The surface covered by this antibody Fv consists of a short helix and its neighboring loops and strands, where acidic side chains lie among small hydrophobic ones and exposed glycines. It belongs to a bacterial RNA-binding S4 domain-containing protein. All structures and effects on binding are computed guesses, presumably reasonable but not measured.

Target: MMDIPIRDEVIRLGQFLKLANLIDSGSEAKAVIADGSVQVNGEVETRRGRQLRVDDVVTVGGQSARVIAE

Starting Fv: VH: EVQLVESGGGLVKPGGSLRLSCAASGFTFDKIPSHWVRQTPEKRLEWVATIAAVDDSTYFPDSVKGRFTISRDNAKNSLYLQMNSLRAEDTAVYYCARPYYEYIGGGNELIWVWGQGTTVTVSS VL: DIVMTQTPLSLSVTPGQPASISCKSSQRPKYKVFGRMLNWYLQKPGQSPQLLIYYISSRFSGVPDRFSGSGSGTDFTLKISRVEAEDVGVYYCMQQLPGQLTFGGGTKVEIK

Predicted structure:
Amino acid sequence: MMDIPIRDEVIRLGQFLKLANLIDSGSEAKAVIADGSVQVNGEVETRRGRQLRVDDVVTVGGQSARVIAE
Amino acid sequence: EVQLVESGGGLVKPGGSLRLSCAASGFTFDKIPSHWVRQTPEKRLEWVATIAAVDDSTYFPDSVKGRFTISRDNAKNSLYLQMNSLRAEDTAVYYCARPYYEYIGGGNELIWVWGQGTTVTVSS
Amino acid sequence: DIVMTQTPLSLSVTPGQPASISCKSSQRPKYKVFGRMLNWYLQKPGQSPQLLIYYISSRFSGVPDRFSGSGSGTDFTLKISRVEAEDVGVYYCMQQLPGQLTFGGGTKVEIK
């Protein structure tokens, strides 16, 4: 599992997927979220704008990334 | 335990219609894409319909587009396949199938669940 | 459209010997995350398909460790290190894509 630092208090799910290199583009983020393949803290998340905070874990395609403070 | 049970199959003449149902237990159909897959007499598996997790968009291969529709009823925890203008090549065992996530040993595991199937025979 | 090609179409294997099944896609999925969404299923005689391997190489719970999956890009392999009688059936690969599924043609495994 990768630890990914963020500079602000929150980051949106779609932005975090790119930051963590779990996807390549915003259109990929849209496609994988719509497919139901993205989880936040073990639950399927369907909102691209879901706000993530320190200690939140995002999983897609069997790969996980955790939000940490910078 | 997660289970899917299909029903509604039967014998129908070409040009006829059938409605298949898939009842879920142990999970709900909302927020997760769901699929219909058929197995031909030659044992090929063919995807026939998807309903998306987010916006209920539906998708079909060209072979059934315009003839089949997929829907779900979250209150009844059920998935449906409406099949119209049936042809002999639609003869198959029809399965509903979907992923779900189960927490195992410190991580979520992706699981694909298939029902037992319901047989559709299109014959004159 | 992506087409999945499985080889061989059938295998006859002496018990205890290894088996290997290839699944090749005609092209990579457009989005990289879907490139990992490659599953293997076994359909035993008289049963529905059952999941063996997901995300290319992850064994589903309860699947013996003699089953292993590997591959990347367009080339994927299922290996059975020692075939047992209970492994008889038809094996399918499946690629998940946005809004659709694509199956390989199947590989029948028999004991000789």
């Amino acid at each position: 599992m990768m630890d990914i630092p963020i500079r602000d208090e929150v980051i949106r799910l779609g932005q975090f997927l790119k930051l963590a290199n779990l996807i390549d583009s915003g259109s990929e983020a849209k496609a994988v979220i719509a497919d139901g393949s993205v989880q936040v803290n073990g639950e399927v998340e369907t909102r691209r704008g879901r706000q993530l905070r320190v200690d939140d874990v995002v999983t897609v395609g069997g790969q996980s990334a955790r939000v940490i403070a910078e | 335990e997660v289970q899917l049970v299909e029903s509604g199959g039967g014998l129908v003449k070409p040009g006829g219609s059938l409605r298949l149902s898939c009842a879920a237990s142990g999970f709900t159909f909302d927020k997760i894409p769901s699929h219909w897959v058929r197995q031909t007499p030659e044992k090929r598996l063919e995807w026939v319909a998807t309903i998306a997790a987010v916006d209920d968009s539906t998708y079909f291969p060209d072979s059934v587009k315009g003839r089949f529709t997929i829907s779900r009823d979250n209150a009844k925890n059920s998935l449906y396949l409406q099949m119209n203008s049936l042809r002999a090549e639609d003869t198959a065992v029809y399965y509903c199938a979907r992923p779900y996530y189960e927490y195992i040993g410190g991580g979520n595991e992706l699981i694909w669940v298939w029902g037992q199937g319901t047989t559709v025979t299109v014959s004159s | 459209d992506i087409v999945m090609t499985q080889t061989p179409l059938s295998l006859s294997v002496t018990p205890g010997q290894p088996a290997s099944i290839s699944c090749k896609s005609s092209q990579r999925p457009k989005y990289k995350v879907f490139g990992r969404m490659l599953n293997w299923y076994l359909q035993k005689p008289g049963q529905s398909p059952q999941l063996l391997i997901y995300y290319i190489s992850s064994r589903f719970s309860g699947v013996p460790d003699r089953f292993s999956g590997s591959g990347s890009g367009t080339d994927f392999t299922l290996k059975i290190s020692r075939v047992e009688a209970e492994d008889v059936g038809v094996y399918y690969c499946m690629q998940q894509l946005p809004g659709q599924l694509t199956f390989g043609g199947g590989t029948k495994v028999e004991i000789k």

Heavy- and light-chain residues carry the prefixes H: and L:, and target residues have none. Numbering is sequential along each chain.

The first mutant, H:p.Val54Tyr in CDR-H2, is predicted to bind worse than the starting design. Valine rests against Ala34 and Thr46, whereas tyrosine keeps only Thr46, suggesting that the ring fits this spot less well.

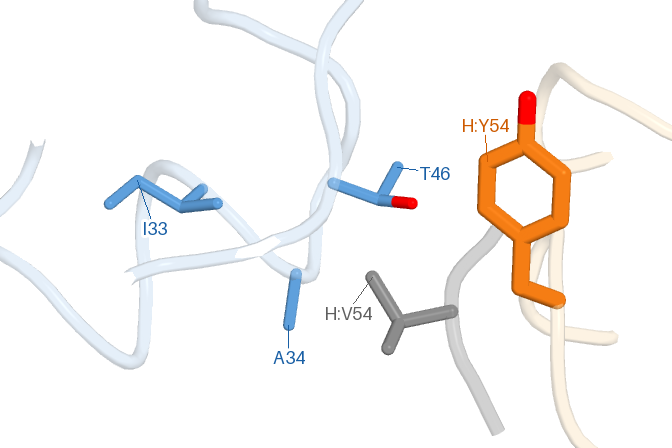
H:p.Val54Tyr, with the old side chain gray, the new one orange, and target residues Ile33, Ala34 and Thr46 blue. In every panel, a dashed line is a polar contact in that particular model; the text counts only contacts that most of the models share.

Combining H:p.Tyr101Asn and H:p.Asn108Ser in CDR-H3 with L:p.Lys32Asp in CDR-L1 gives a large predicted loss. Both original heavy-chain residues contact Gln39, and L:Lys32 forms a salt bridge with Asp24. Repulsion between aspartates is plausible, but the mutant cannot be placed reliably, and the three effects cannot be separated.

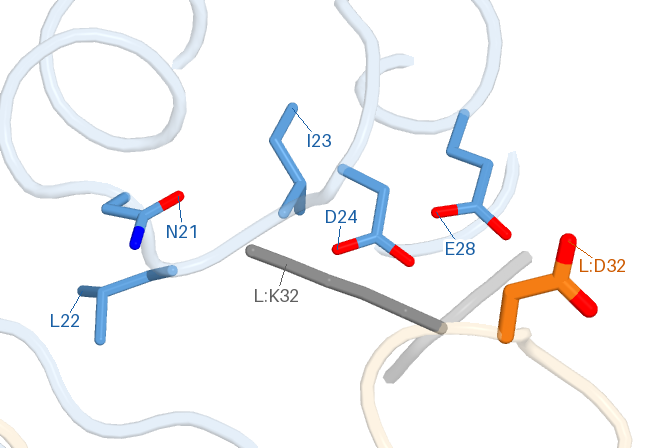
L:p.Lys32Asp beside target Asn21, Asp24 and Glu28.

L:p.Tyr55Arg in CDR-L2 is predicted to be severely damaging. Tyrosine lies against Gly61 and Gly62; with arginine, the binding geometry is uncertain. The exposed backbone of two glycines probably suits a flat ring better than a flexible, charged chain.

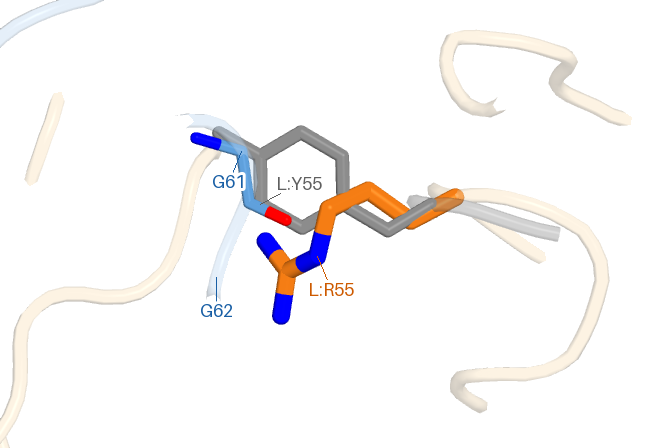
L:p.Tyr55Arg beside target Gly61 and Gly62.

L:p.Lys32His is inferior by the score. Besides pairing with Asp24, lysine hydrogen-bonds to Asn21, touches Ile23 and makes a backbone hydrogen bond to Glu28. Histidine only grazes Asp24 and Glu28, and seems to lack the reach and charge for this network.

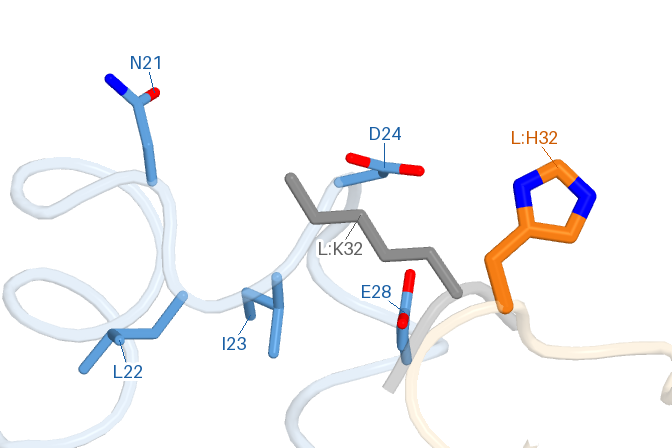
L:p.Lys32His with target Asn21, Ile23, Asp24 and Glu28.

A mutant carrying H:p.Pro33Asn in CDR-H1, H:p.Val54Leu and H:p.Tyr101Gln is predicted to bind worse. Asparagine trades proline's packing on Asp35 for a hydrogen bond to that residue's backbone, leucine loses Ala34, and glutamine touches Gly42 instead of Gln39. Contacts also come and go elsewhere, so no single replacement can be blamed.

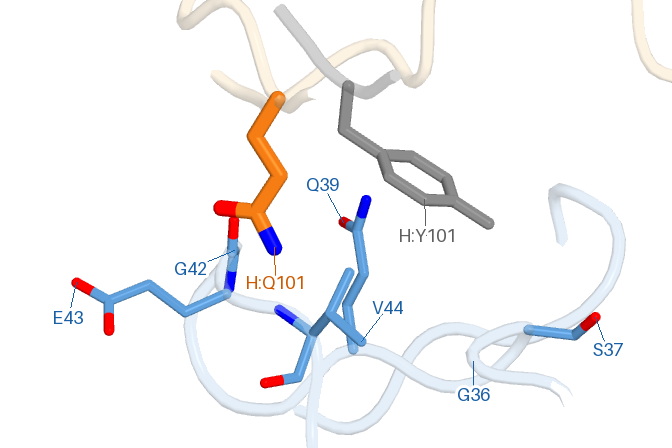
H:p.Tyr101Gln near target Gln39, Gly42 and Val44.

L:p.Arg36Trp in CDR-L1 brings a predicted loss. Both side chains lie against Gln63, but only arginine hydrogen-bonds to the Gly61 backbone, which may explain the difference.

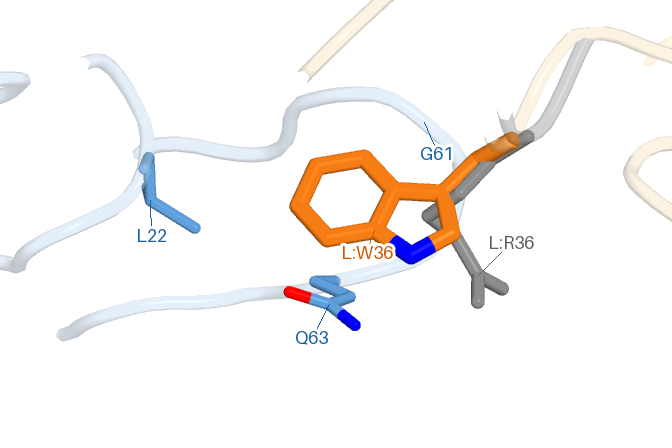
L:p.Arg36Trp with target Leu22, Gly61 and Gln63.

H:p.Ile32Leu in CDR-H1 is predicted to be tolerated, with no clear change. A contact with Gly36 replaces one with Val44, apparently an even exchange. The starting design remains the running best.

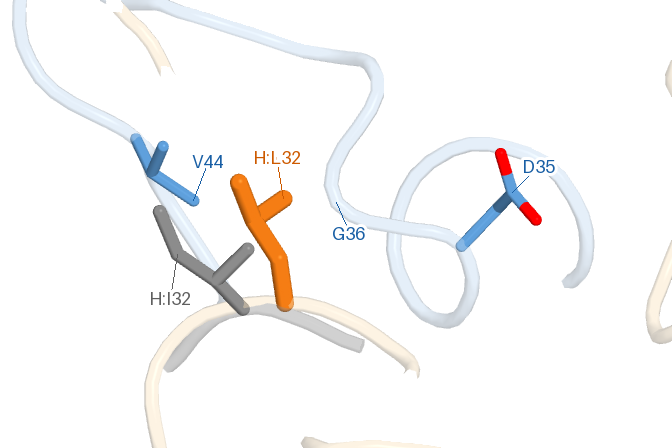
H:p.Ile32Leu near target Asp35, Gly36 and Val44.

L:p.Val33Thr in CDR-L1 is predicted to be advantageous and enters the running best. Threonine keeps valine's backbone hydrogen bond to Glu28 and its contact with Val60. It gives up Val32, but now packs against Glu28 and forms another hydrogen bond to it. The likely benefit is a hydroxyl for the nearby carboxylate with almost no change in shape.

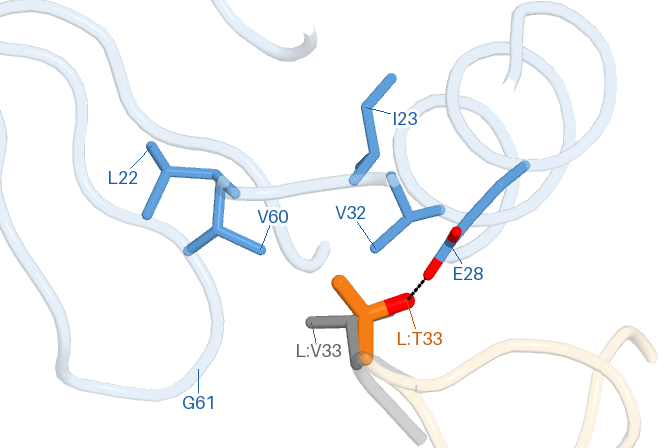
L:p.Val33Thr among target Glu28, Val32 and Val60.

L:p.Met37Arg, also in CDR-L1, is predicted to bind far worse. Methionine only brushes Val32, Asp35 and Ser37, while arginine makes a salt bridge with Asp35 and a hydrogen bond to Ser37. However, other light-chain residues lose their packing on Val60, Gly62 and Gln63. The new ion pair may not repay this disturbance and the cost of burying a charge.

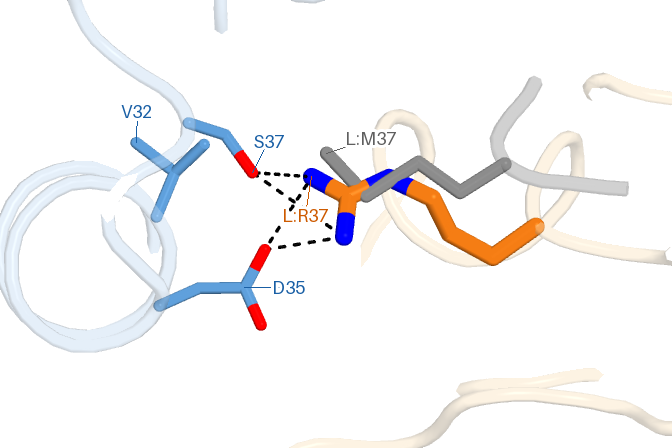
L:p.Met37Arg with target Val32, Asp35 and Ser37.

Together, H:p.Val54Ile and the CDR-L1 replacement L:p.Phe34Leu are far inferior by the score. In the running best, H:Val54 touches Ala34 and Thr46, and L:Phe34 covers Ala31, Val32 and Asp35 on the helix. No dependable arrangement emerges for the mutant, so either of these seemingly conservative replacements, or both, could be responsible.

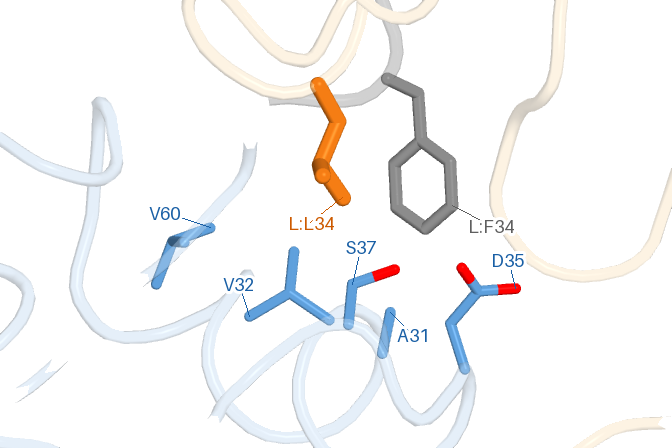
L:p.Phe34Leu beside target Ala31, Val32 and Asp35.

L:p.Met37Phe yields a predicted gain and is carried forward. Where methionine made glancing contacts, the ring settles against Val32, Ser37 and Gly61. Filling this space without a charge appears to outweigh losses elsewhere, including hydrogen bonds from H:Asn108 to Gln39 and from L:Lys32 to Asn21. H:Asn108 also gains a bond to the Gly42 backbone.

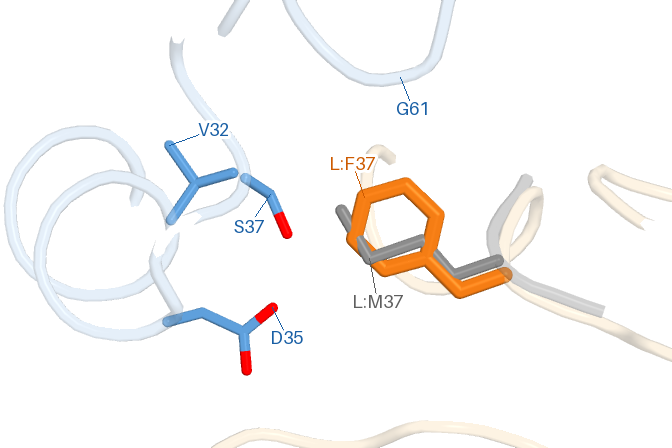
L:p.Met37Phe with target Val32, Ser37 and Gly61.

H:p.Tyr101Met is predicted to be damaging. In the running best, tyrosine spans Gln39 and Val44, but methionine reaches only Gln39. The broad ring probably covers this patch more fully.

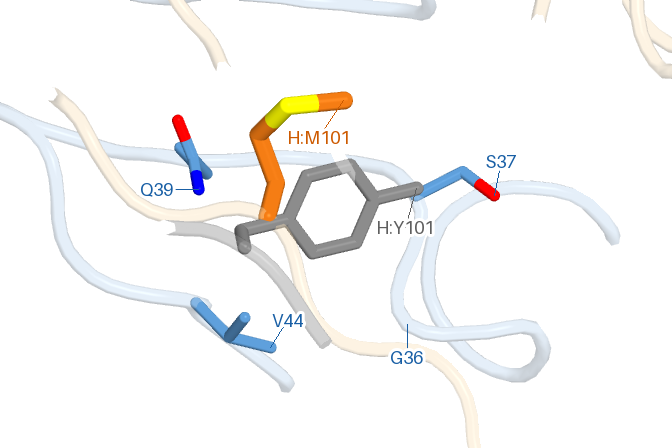
H:p.Tyr101Met near target Gln39 and Val44.

The mutant with H:p.Ala52Ser in CDR-H2 and L:p.Gln96Arg in CDR-L3 is predicted to bind better and becomes the running best. Serine just reaches Ala34, where alanine had no lasting contact. Arginine turns glutamine's hydrogen bond with Asp35 into a salt bridge and adds a hydrogen bond to Ser37. Charge pairing is the likelier cause, although neither replacement is tested alone.

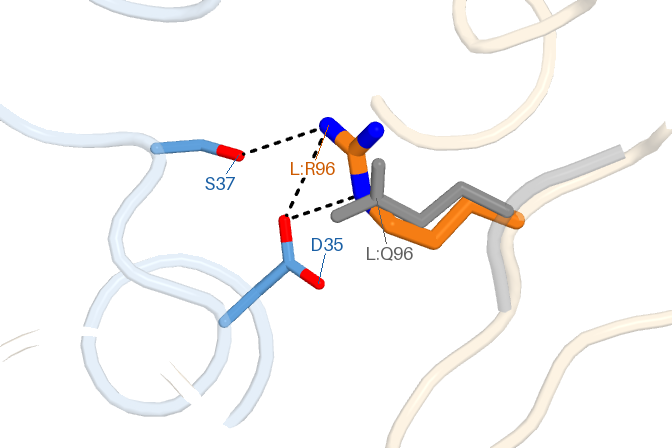
L:p.Gln96Arg beside target Asp35 and Ser37.

L:p.Phe60Ala in CDR-L2 is predicted to be neutral and is not retained. Neither side chain makes steady contact with the target, which is consistent with this indifference.

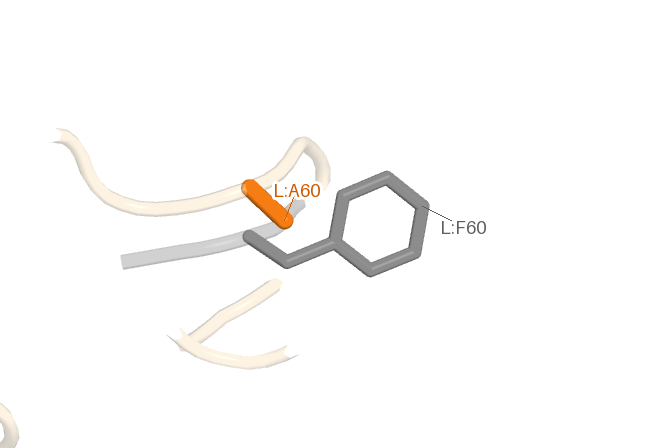
L:p.Phe60Ala, with no target residue near enough to be drawn.

Pairing L:p.Tyr31His with L:p.Thr33Phe in CDR-L1 produces a predicted loss. Histidine keeps Glu28 and Ala31 but loses tyrosine's packing and hydrogen bond at Ser27. Phenylalanine reaches Val32, Ser37 and Val60 but cannot make threonine's side-chain bond to Glu28. The Fv also shifts, perhaps to accommodate the ring, and L:Lys32 loses its bonds to Asn21. Either replacement may contribute.

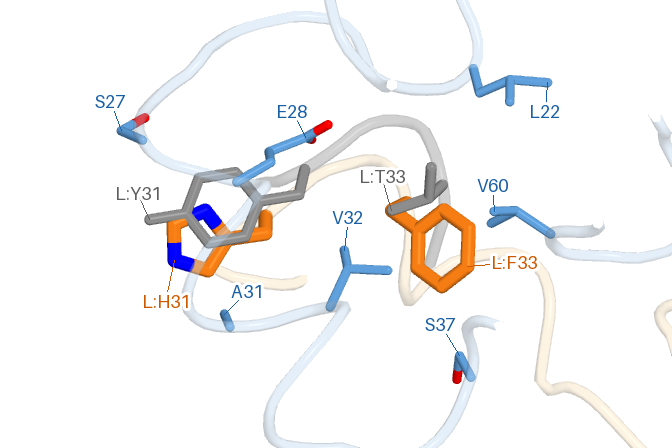
L:p.Thr33Phe and L:p.Tyr31His with target Ser27, Glu28, Val32 and Val60.

A mutant with H:p.Lys31Gly in CDR-H1, L:p.Lys32Ser and L:p.Thr33Arg is predicted to bind far worse. It removes the side chains that touch Val44, pair with Asp24 and hydrogen-bond to Glu28, respectively. Its placement is too uncertain to reveal new contacts or which loss matters most.

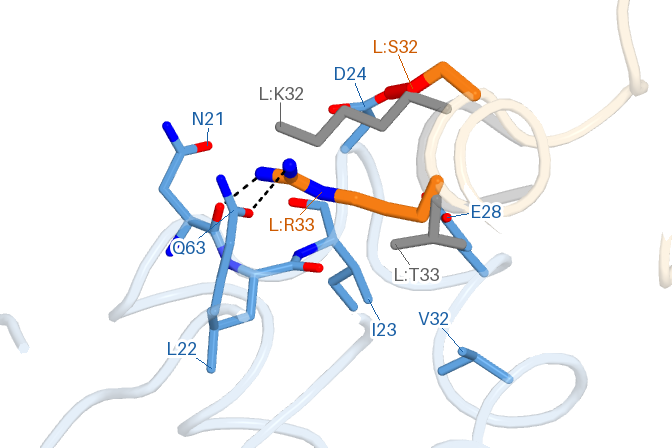
L:p.Thr33Arg and L:p.Lys32Ser near target Asn21, Asp24 and Glu28.

The combination of H:p.Phe29Leu in CDR-H1, L:p.Phe37Met and L:p.Arg96Lys is superior by the score and becomes the running best. Neither residue at H:29 steadily touches the target. The restored methionine makes only light contacts, and lysine keeps the Asp35 salt bridge without the Ser37 bond. Meanwhile, L:Lys32 gains packing on Leu22, and L:Thr33 on Val32 and Val60. CDR-L1 may therefore sit more closely, but contacts at the replaced positions do not explain the gain.

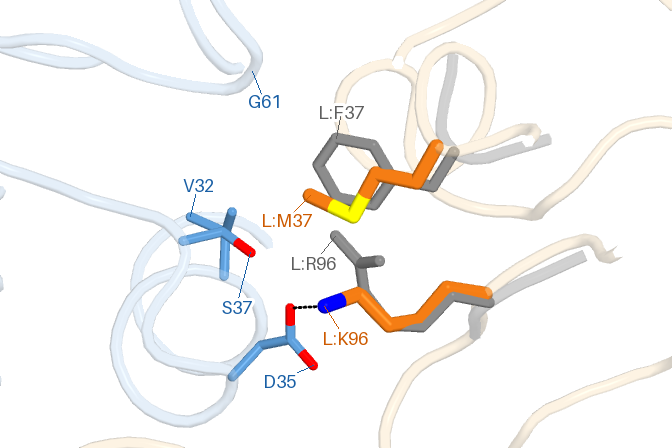
L:p.Arg96Lys and L:p.Phe37Met with target Val32, Asp35, Ser37 and Gly61.

This mutant is the best overall, with a confidently modelled interface, and is predicted to bind far better than the starting design. It carries H:p.Phe29Leu, H:p.Ala52Ser, L:p.Val33Thr and L:p.Gln96Lys.

Final Fv: VH: EVQLVESGGGLVKPGGSLRLSCAASGFTLDKIPSHWVRQTPEKRLEWVATISAVDDSTYFPDSVKGRFTISRDNAKNSLYLQMNSLRAEDTAVYYCARPYYEYIGGGNELIWVWGQGTTVTVSS VL: DIVMTQTPLSLSVTPGQPASISCKSSQRPKYKTFGRMLNWYLQKPGQSPQLLIYYISSRFSGVPDRFSGSGSGTDFTLKISRVEAEDVGVYYCMQKLPGQLTFGGGTKVEIK

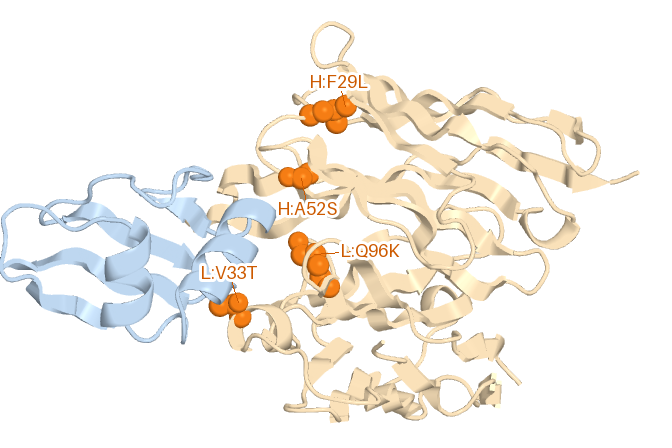
The final complex, with the target pale blue, the Fv pale orange and side chains that differ from the start as orange spheres.

The predictions favor a binder that gives the target's acidic residues well-placed partners: lysine at L:32 for Asp24, a small hydroxyl-bearing threonine at L:33 for Glu28, and lysine or arginine at L:96 for Asp35, although the last preference rests on combined replacements. Around the exposed glycines, they favor tyrosine at L:55 and a hydrogen-bonding arginine at L:36. On the heavy chain, compact H:Val54 suits Ala34 and Thr46, while broad H:Tyr101 covers Gln39 and Val44. The rings of L:Tyr31 and L:Phe34 on the helix, and the amide of H:Asn108 at Gln39, also seem worth keeping, though none is replaced alone.

The changes to avoid are removing the positive charge at L:32, giving up rings at L:55 or H:101, and probably adding bulk at L:33 or H:54. Position L:37 accepts methionine or phenylalanine but disfavors arginine, which suggests that a salt bridge to this target helps predicted binding only when the surrounding packing survives.